# Substitutions in a nanobody against a bacterial Hpt domain-containing protein

The target is an Hpt domain-containing protein from Bacteria, and the binder is a nanobody; residues in both are numbered sequentially along the chains shown.

Target sequence: MSTWTPDDSLVPLDQDHLDVMTDGDREFAAELIEMYRIDTRQRLEILRTALDGMDWERVEREAHTIKGASSNVGTSLVRSVAFELEKLGHSASMDGAGQLLEQLIQEFARAEEALQAWLSRE

Starting nanobody, the first incumbent: QVQLVESGGGLVRPGGSLRLSCAASGSTSLIVGRGWYRQAPGKQRELVARISLFGSIKYADSVKGRFTISRDNAKNAVYLQMNSLKPEDTAVYYCNAFQLFVDAFDYWGQGTQVTVSS

In silico complex, binder last:
């Protein structure tokens, strides 16, 4: 499927989830968000190298971690794309993998903007 | 997976003190925050104190100056020193742990009862 797209009801950030998860502790939230941003950026670079080398085990593992962390901070679009890439890594399939990685990078940038906006509200 | 075990609850008179302990075992290297929550009958569970991986600490306003959270990384334990206890502090106290980079974000202990009454 070279044309997969995420559920059009998903948003870059589920703000209610983030509010509940942090109990209104914005300092803790800022720490979690910074850890998420740094870790995910690093994993995206690892994913690019892993796809170039057809290292499907690494593709699956890195995508799985991005999916889990994204679920935890509420970056629902990133989670959705990461899940598709995880599935391709599991099946060792190149079908659309590069396109999914580029989409993941784009959604992560959108998620970063939404997270920063959330931190700045008040 | 992380397992959390609380201890130190009990019955105490107003003005008294208790020290709660929470030991963690399992995949503890992935923990990014530890905390104490409490729930009184008929009320929502509320944050009492949290300590993050980086050492930042938050207290509920109702316990500031009376309660102190601390940790012992060598024992994978967090503690809640509760001084100047009031009847309003009566609740089941739960410790929790947060992990960010795994499927399950938070883990909870079974709870320990704290009762403050004359």

Every structure and every effect on binding described here is computed by a prediction model, not measured, and real binding may differ.

1. The L100→F mutant shows essentially unchanged predicted binding to the target, so the starting design remains the incumbent. Position 100 lies in CDR3, where the leucine packs against target L32 and Y36 while its backbone hydrogen-bonds to target N72. The phenylalanine reaches more of the target, touching L32, M35, Y36, N72 and V73, but the backbone bond is gone, as is the one from binder V102 to N72. The wider aromatic contact may simply offset the lost hydrogen bonds.

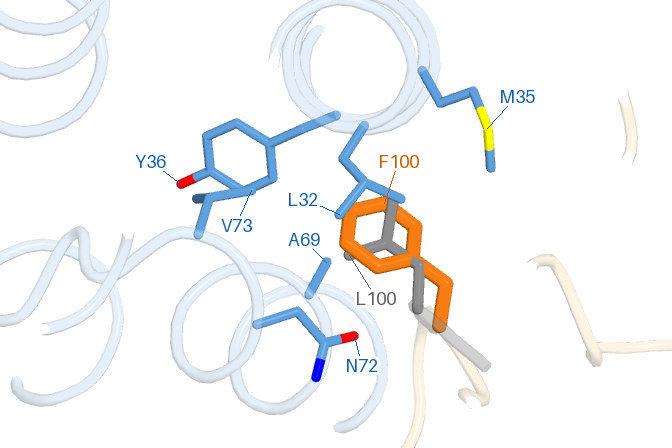
Close-up of L100→F, with the old side chain in gray, the new one in orange and target residues L32, M35, Y36, A69, N72 and V73 in blue. In every panel, a dashed line is a polar contact in that particular model; the text follows the consensus of the predictions, so the two can differ.

2. The V32→E + R50→S + L100→W mutant, set against the incumbent, is predicted to be a far weaker binder of the target, and it is not carried forward. In the incumbent, V32 (CDR1) packs on target L32 and M35, R50 (CDR2) forms salt bridges with target D23 and D25, and L100 (CDR3) covers L32 and Y36. The model cannot place the mutant reliably, so no new contacts can be read. A charge facing a greasy patch and the loss of a positive charge facing two acids are both plausible causes, but the three substitutions cannot be separated.

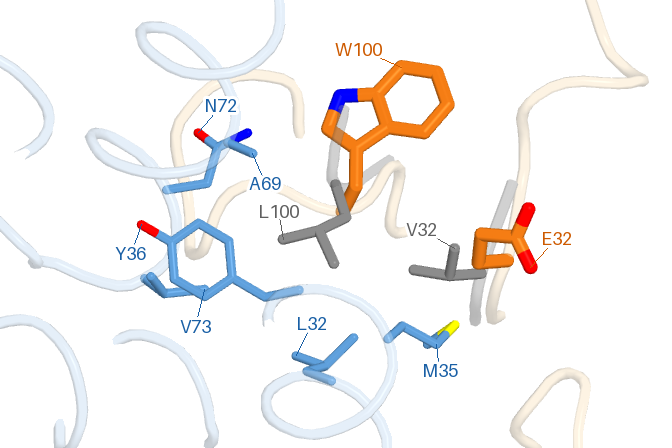
Close-up of V32→E and L100→W, the variant laid onto the earlier design's pose, with target residues L32, M35, Y36, A69, N72 and V73.

3. After S52→P + K58→N + F98→N, the binder is predicted to hold on to the target much more loosely than the incumbent does, and the incumbent stays. S52 and K58 belong to CDR2: the serine hydrogen-bonds to target E31 and rests on F28, and the lysine lies against target D25. F98, in CDR3, also packs on F28. No trustworthy complex is predicted for the mutant. The set removes a positive charge near an acid and an aromatic ring from F28, either of which could matter; the share of each is unknown.

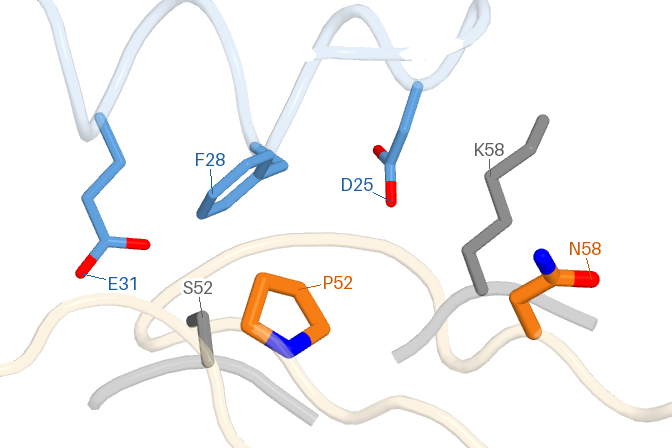
Close-up of S52→P and K58→N, with target residues D25, F28 and E31.

4. The model suggests that F101→Y leaves affinity for the target much lower than before, so the substitution is dropped. F101 sits in CDR3 and packs on target M35, D39 and A69. The tyrosine loses all three and makes only marginal contact with target G68 and N72, while binder V32 also comes away from target L32. The added hydroxyl makes the ring more polar, which may suit this largely nonpolar setting poorly.

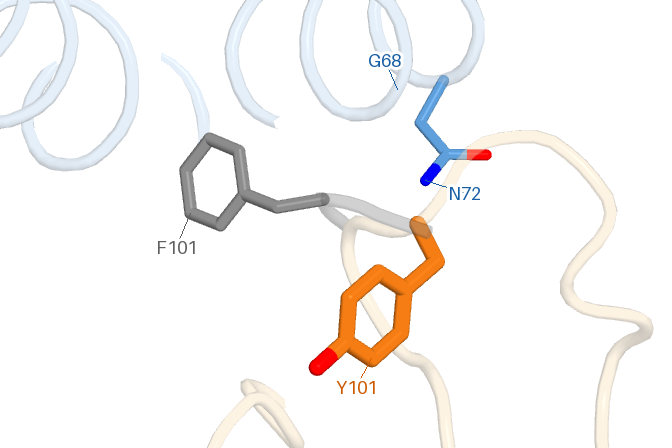
Close-up of F101→Y, the old binder laid onto the new pose, with target residues G68 and N72.

5. The F98→G mutant shows much reduced predicted binding to the target, and the incumbent is unchanged. F98, in CDR3, packs its ring on the ring of target F28. Glycine has no side chain to do this, and the model no longer gives a dependable arrangement of the two proteins. Because this is a single substitution, the predicted loss belongs to position 98 alone, and the missing aromatic surface is its likeliest cause.

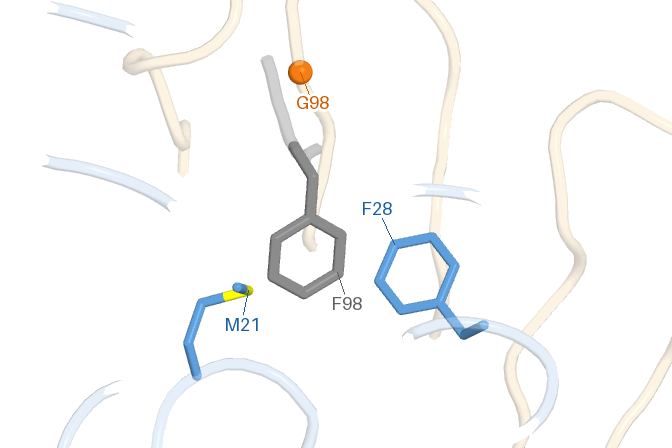
Close-up of F98→G, the variant laid onto the earlier design's pose, with target residues M21 and F28.

6. The F54→P mutant, set against the incumbent, is predicted to be a stronger binder of the target, and it becomes the new incumbent. Position 54 is in CDR2, where the phenylalanine packs on target E31 and M35. The smaller proline packs on the same two residues. The contacts therefore do not explain the gain; proline's stiffer backbone might help hold the loop ready, but that is only a possibility.

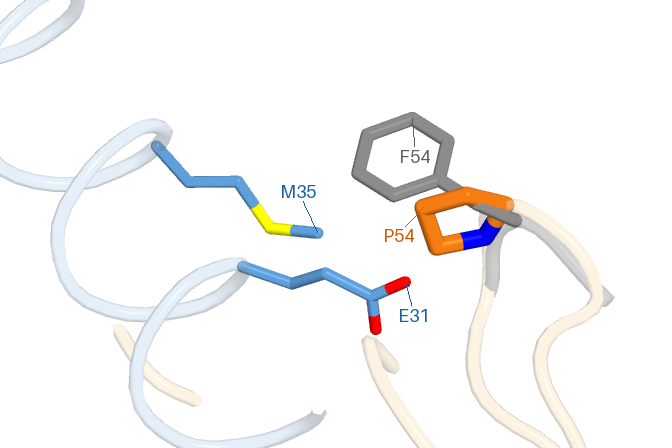
Close-up of F54→P, with target residues E31 and M35.

7. After V102→S, the binder is predicted to hold on to the target more tightly than the incumbent does, and the substitution is kept alongside P54. Residue 102, in CDR3, hydrogen-bonds to target N72 through its backbone both before and after, so the side chain itself gains no contact. The changes are elsewhere in the binder: L47 now packs on target D23, F101 on T65, and D103 hydrogen-bonds to H64. These additions may account for the gain, though why serine brings them about is not evident.

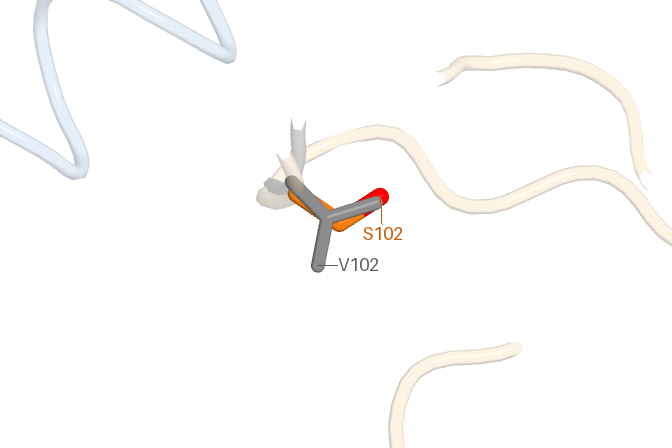
Close-up of V102→S, where no target residue is close enough to be drawn.

8. The model suggests that A104→G leaves affinity for the target lower than before, so A104 stays in the incumbent. This CDR3 position only grazes target N72, with alanine or with glycine. The differences lie in its neighbors: P54 loses target M35, F101 loses T65, and F105 loses F28. Glycine is the more flexible residue, and a less settled loop might explain these scattered losses.

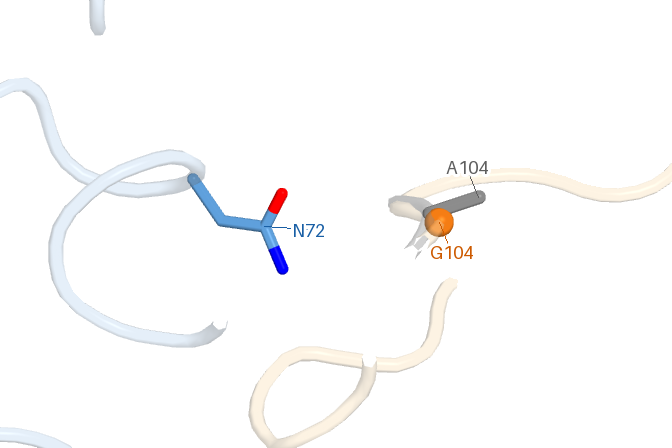
Close-up of A104→G, with target residue N72.

9. The L100→F mutant, now built on the incumbent carrying P54 and S102, shows much reduced predicted binding to the target and is rejected. L100 packs on target L32, M35 and Y36 and keeps its backbone bond to N72. The phenylalanine retains that bond and touches L32, Y36, N72 and V73, but not M35. Elsewhere, P54 separates from target M35, and F101 from Y36 and T65. The larger ring may be displacing its neighbors in this version of the loop.

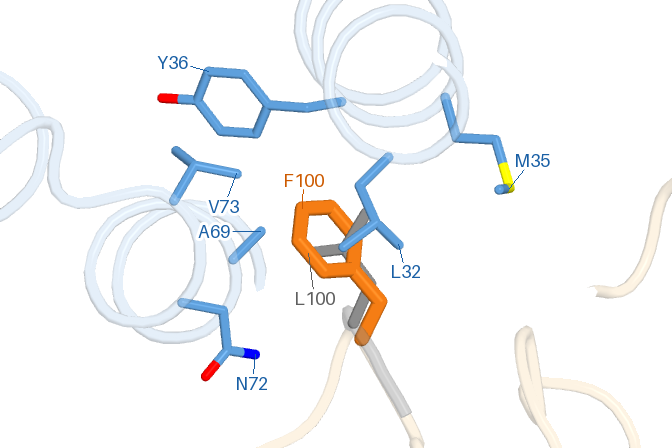
Close-up of L100→F, with target residues L32, M35, Y36, A69, N72 and V73.

10. The R50→S + L53→Y + F101→N mutant, set against the incumbent, is predicted to be a far weaker binder of the target, and nothing is carried forward. R50 (CDR2) pairs with target D23 and D25, hydrogen-bonds to the backbone of T22 and packs on F28. L53, also in CDR2, has no lasting contact, while F101 (CDR3) packs on target M35, Y36, D39, T65 and A69. The mutant's placement is too uncertain to interpret. Losing the arginine's charge and the phenylalanine's ring could each be costly, but the combination does not say which dominates.

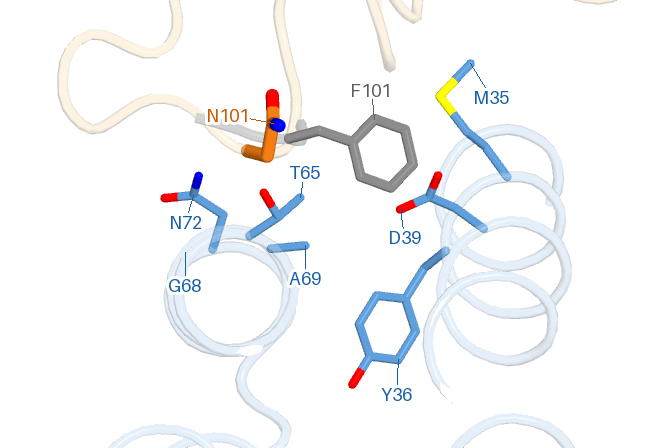
Close-up of F101→N, with target residues M35, Y36, D39, T65, G68, A69 and N72.

11. After F101→Y, the binder is predicted to hold on to the target more loosely than the incumbent does, so F101 is retained. The tyrosine's side chain hydrogen-bonds to the backbone of target M35 and still packs on D39 and A69, but it gives up packing on M35, Y36 and T65. Binder L53 gains contact with target M35, whereas L100 loses L32. One new polar bond apparently does not repay the nonpolar contact given up.

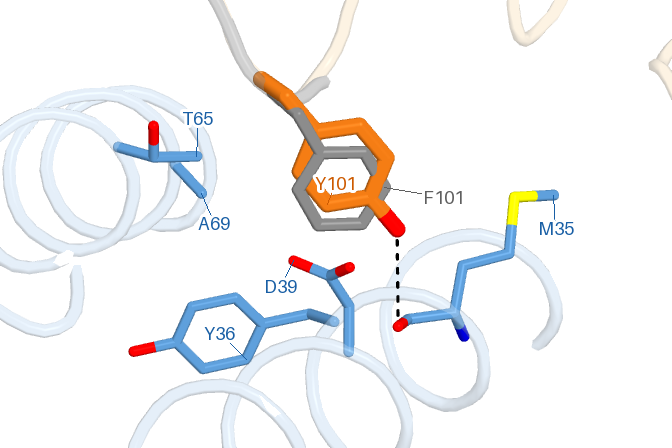
Close-up of F101→Y, with target residues M35, Y36, D39, T65 and A69.

12. The model suggests that R50→A + S102→L + D103→E leaves affinity for the target much lower than before, and the incumbent stands. R50 (CDR2) supplies the salt bridges to target D23 and D25; in CDR3, S102 bonds to N72 through its backbone and D103 hydrogen-bonds to H64. No believable interface is predicted once all three change. Alanine cannot replace the arginine's charge, a likely contributor, although the other two substitutions may share the blame.

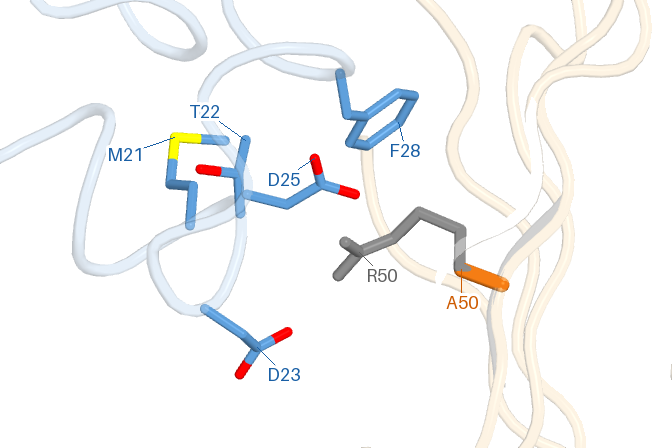
Close-up of R50→A, the variant laid onto the earlier design's pose, with target residues M21, T22, D23, D25 and F28.

13. The G33→Y mutant shows much reduced predicted binding to the target and is set aside. G33 lies in CDR1 and makes no steady contact with the target, so no lost interaction explains the result. With tyrosine there, the model finds no arrangement it can trust. A large side chain replacing none at all may crowd the surrounding residues.

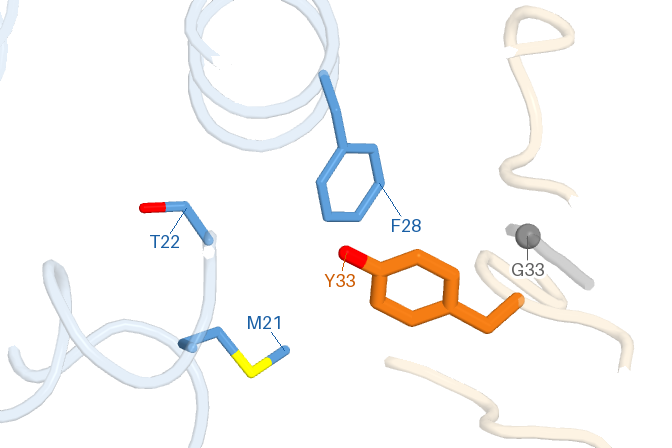
Close-up of G33→Y, with target residues M21, T22 and F28.

14. The L100→G mutant, set against the incumbent, is predicted to be a far weaker binder of the target, so L100 remains. This CDR3 leucine packs on target L32, M35 and Y36 and bonds to N72 through its backbone. Glycine takes away the whole nonpolar side chain, and the predicted complex becomes unreliable. The drop suggests that position 100 needs nonpolar bulk.

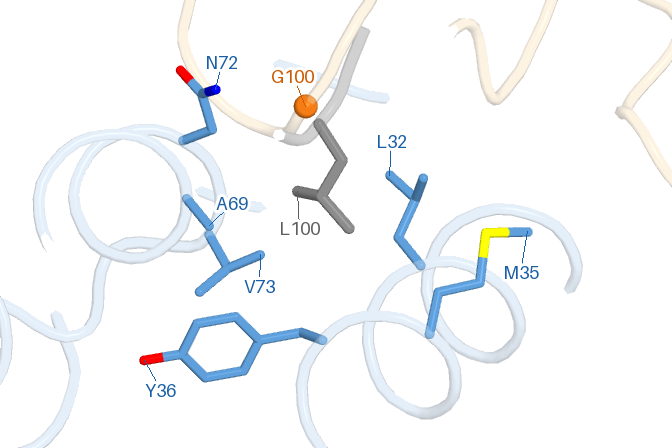
Close-up of L100→G, the variant laid onto the earlier design's pose, with target residues L32, M35, Y36, A69, N72 and V73.

15. After Q99→D + L100→F + F101→Y, the binder is predicted to hold on to the target more tightly than the incumbent does, and all three CDR3 substitutions are kept. D99 gains a backbone bond to target N72, which Q99 only brushed. F100 keeps its own backbone bond to N72 and packs on L32, M35, Y36, D39 and A69. Y101 now hydrogen-bonds to target D39 and R43, polar partners that suit its hydroxyl. Binder F98 also adds M21 and L32, while D103 loses its bond to H64. The gain belongs to the trio: F100 and Y101 were each tried alone, in earlier backgrounds, without improvement.

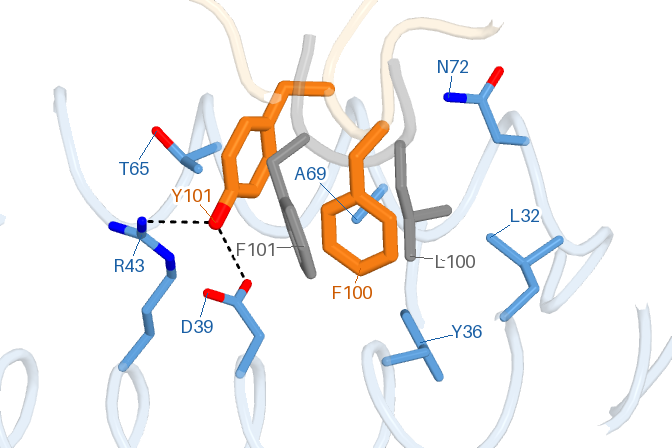
Close-up of L100→F and F101→Y, with target residues L32, Y36, D39, R43, T65, A69 and N72.

16. The model suggests that K58→F + F98→N + A104→G leaves affinity for the target much lower than before, and the incumbent is untouched. K58 (CDR2) lies against target D25; F98 (CDR3) packs on M21, F28, L32 and N72; A104 (CDR3) only skims N72. The mutant has no dependable predicted pose. Replacing F98 with a small polar residue is a plausible cause, given the broad nonpolar contact it makes, but the set does not isolate it.

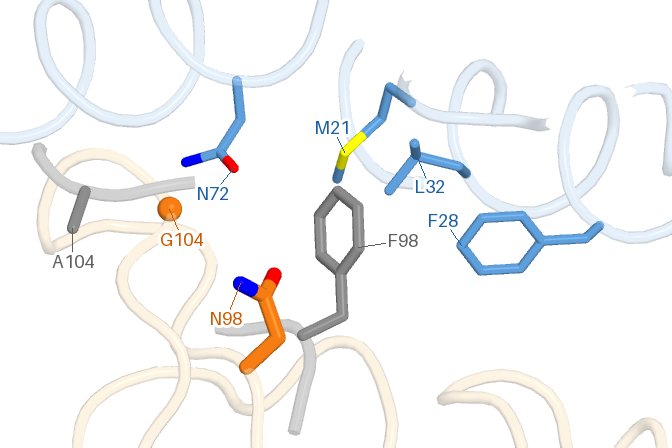
Close-up of F98→N and A104→G, with target residues M21, F28, L32 and N72.

17. The A104→G mutant shows improved predicted binding to the target and becomes the incumbent. In this background, which carries D99, F100 and Y101, the glycine forms a backbone hydrogen bond to target N72, where the alanine made only slight contact. The smaller, more flexible residue may let the chain settle closer to N72. The same substitution was predicted to weaken binding before those three changes, so its effect depends on the rest of CDR3.

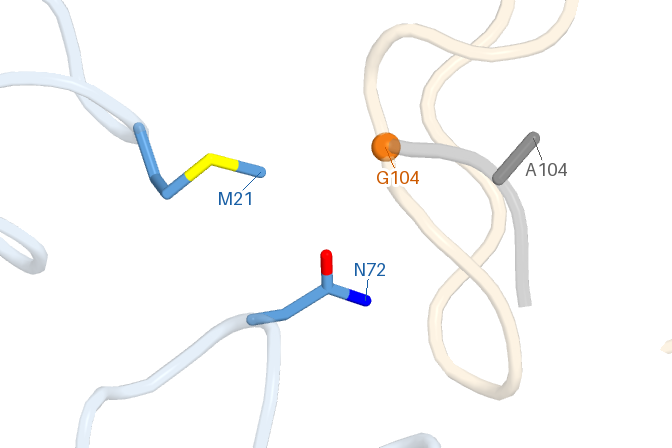
Close-up of A104→G, the old binder laid onto the new pose, with target residues M21 and N72.

18. The K58→F + S102→R + D103→E mutant, set against the incumbent, is predicted to be a far weaker binder of the target, and it is discarded. F58 still packs on target D25, though without the lysine's charge. R102 loses the backbone bond to N72, and E103 gains a salt bridge with target R79. Meanwhile Y101 gives up its contacts with R43, and F100 its packing on D39. The new salt bridge seemingly cannot offset these losses, whose individual causes remain mixed.

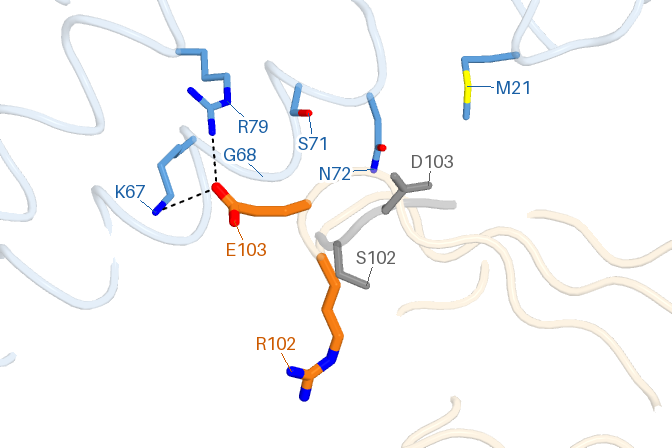
Close-up of S102→R and D103→E, with target residues M21, K67, G68, S71, N72 and R79.

The best design overall is the mutant from paragraph 17, which carries F54→P, Q99→D, L100→F, F101→Y, V102→S and A104→G. It is predicted to bind far more strongly than the starting nanobody.

Final nanobody: QVQLVESGGGLVRPGGSLRLSCAASGSTSLIVGRGWYRQAPGKQRELVARISLPGSIKYADSVKGRFTISRDNAKNAVYLQMNSLKPEDTAVYYCNAFDFYSDGFDYWGQGTQVTVSS

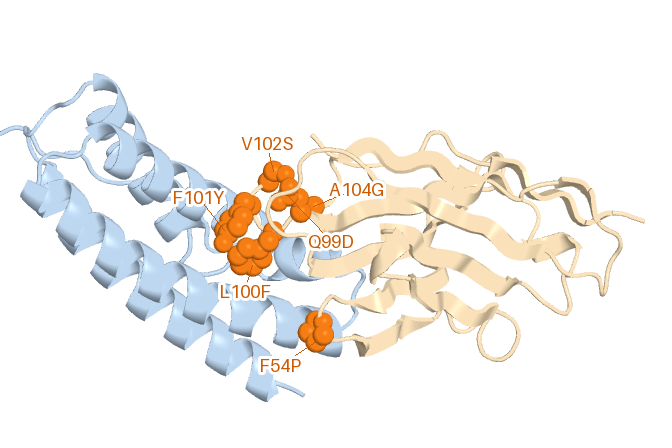
The whole final complex, with the target in pale blue, the binder in pale orange and the side chains that differ from the start as orange spheres.

## What this target wants from a binder

The predictions favor a nonpolar CDR3 core set against the target's helices. At position 98 they favor an aromatic ring over target F28, with M21 and L32 nearby; glycine alone is heavily penalized, and asparagine appears only in failing combinations. Position 100 wants nonpolar bulk against L32, M35 and Y36. Leucine and phenylalanine can both serve there, but phenylalanine pays off only alongside D99 and Y101. Position 101 wants an aromatic residue: phenylalanine in the earlier loops, tyrosine where it can reach D39 and R43.

Around target N72, backbone hydrogen bonds from CDR3 recur in the best design. Small residues at 102 and 104 are compatible with them, but glycine at 104 helps only in the later loop, so neighboring positions are best judged together.

Facing the acidic residues D23 and D25, positive side chains at 50 and 58 make chemical sense. Every replacement of either comes in a poorly predicted combination, which supports keeping them without proving the need for each. In CDR2, proline at 54 is favored, while S52 and S56 offer hydrogen bonds to E31; S56 is never varied, and S52 only within a group.

The predictions advise against tyrosine at 33, even though that position makes no steady contact with the target. They also give reason for caution about an acid at 32, which faces nonpolar residues, and about bulky residues at 102, though neither is tested alone.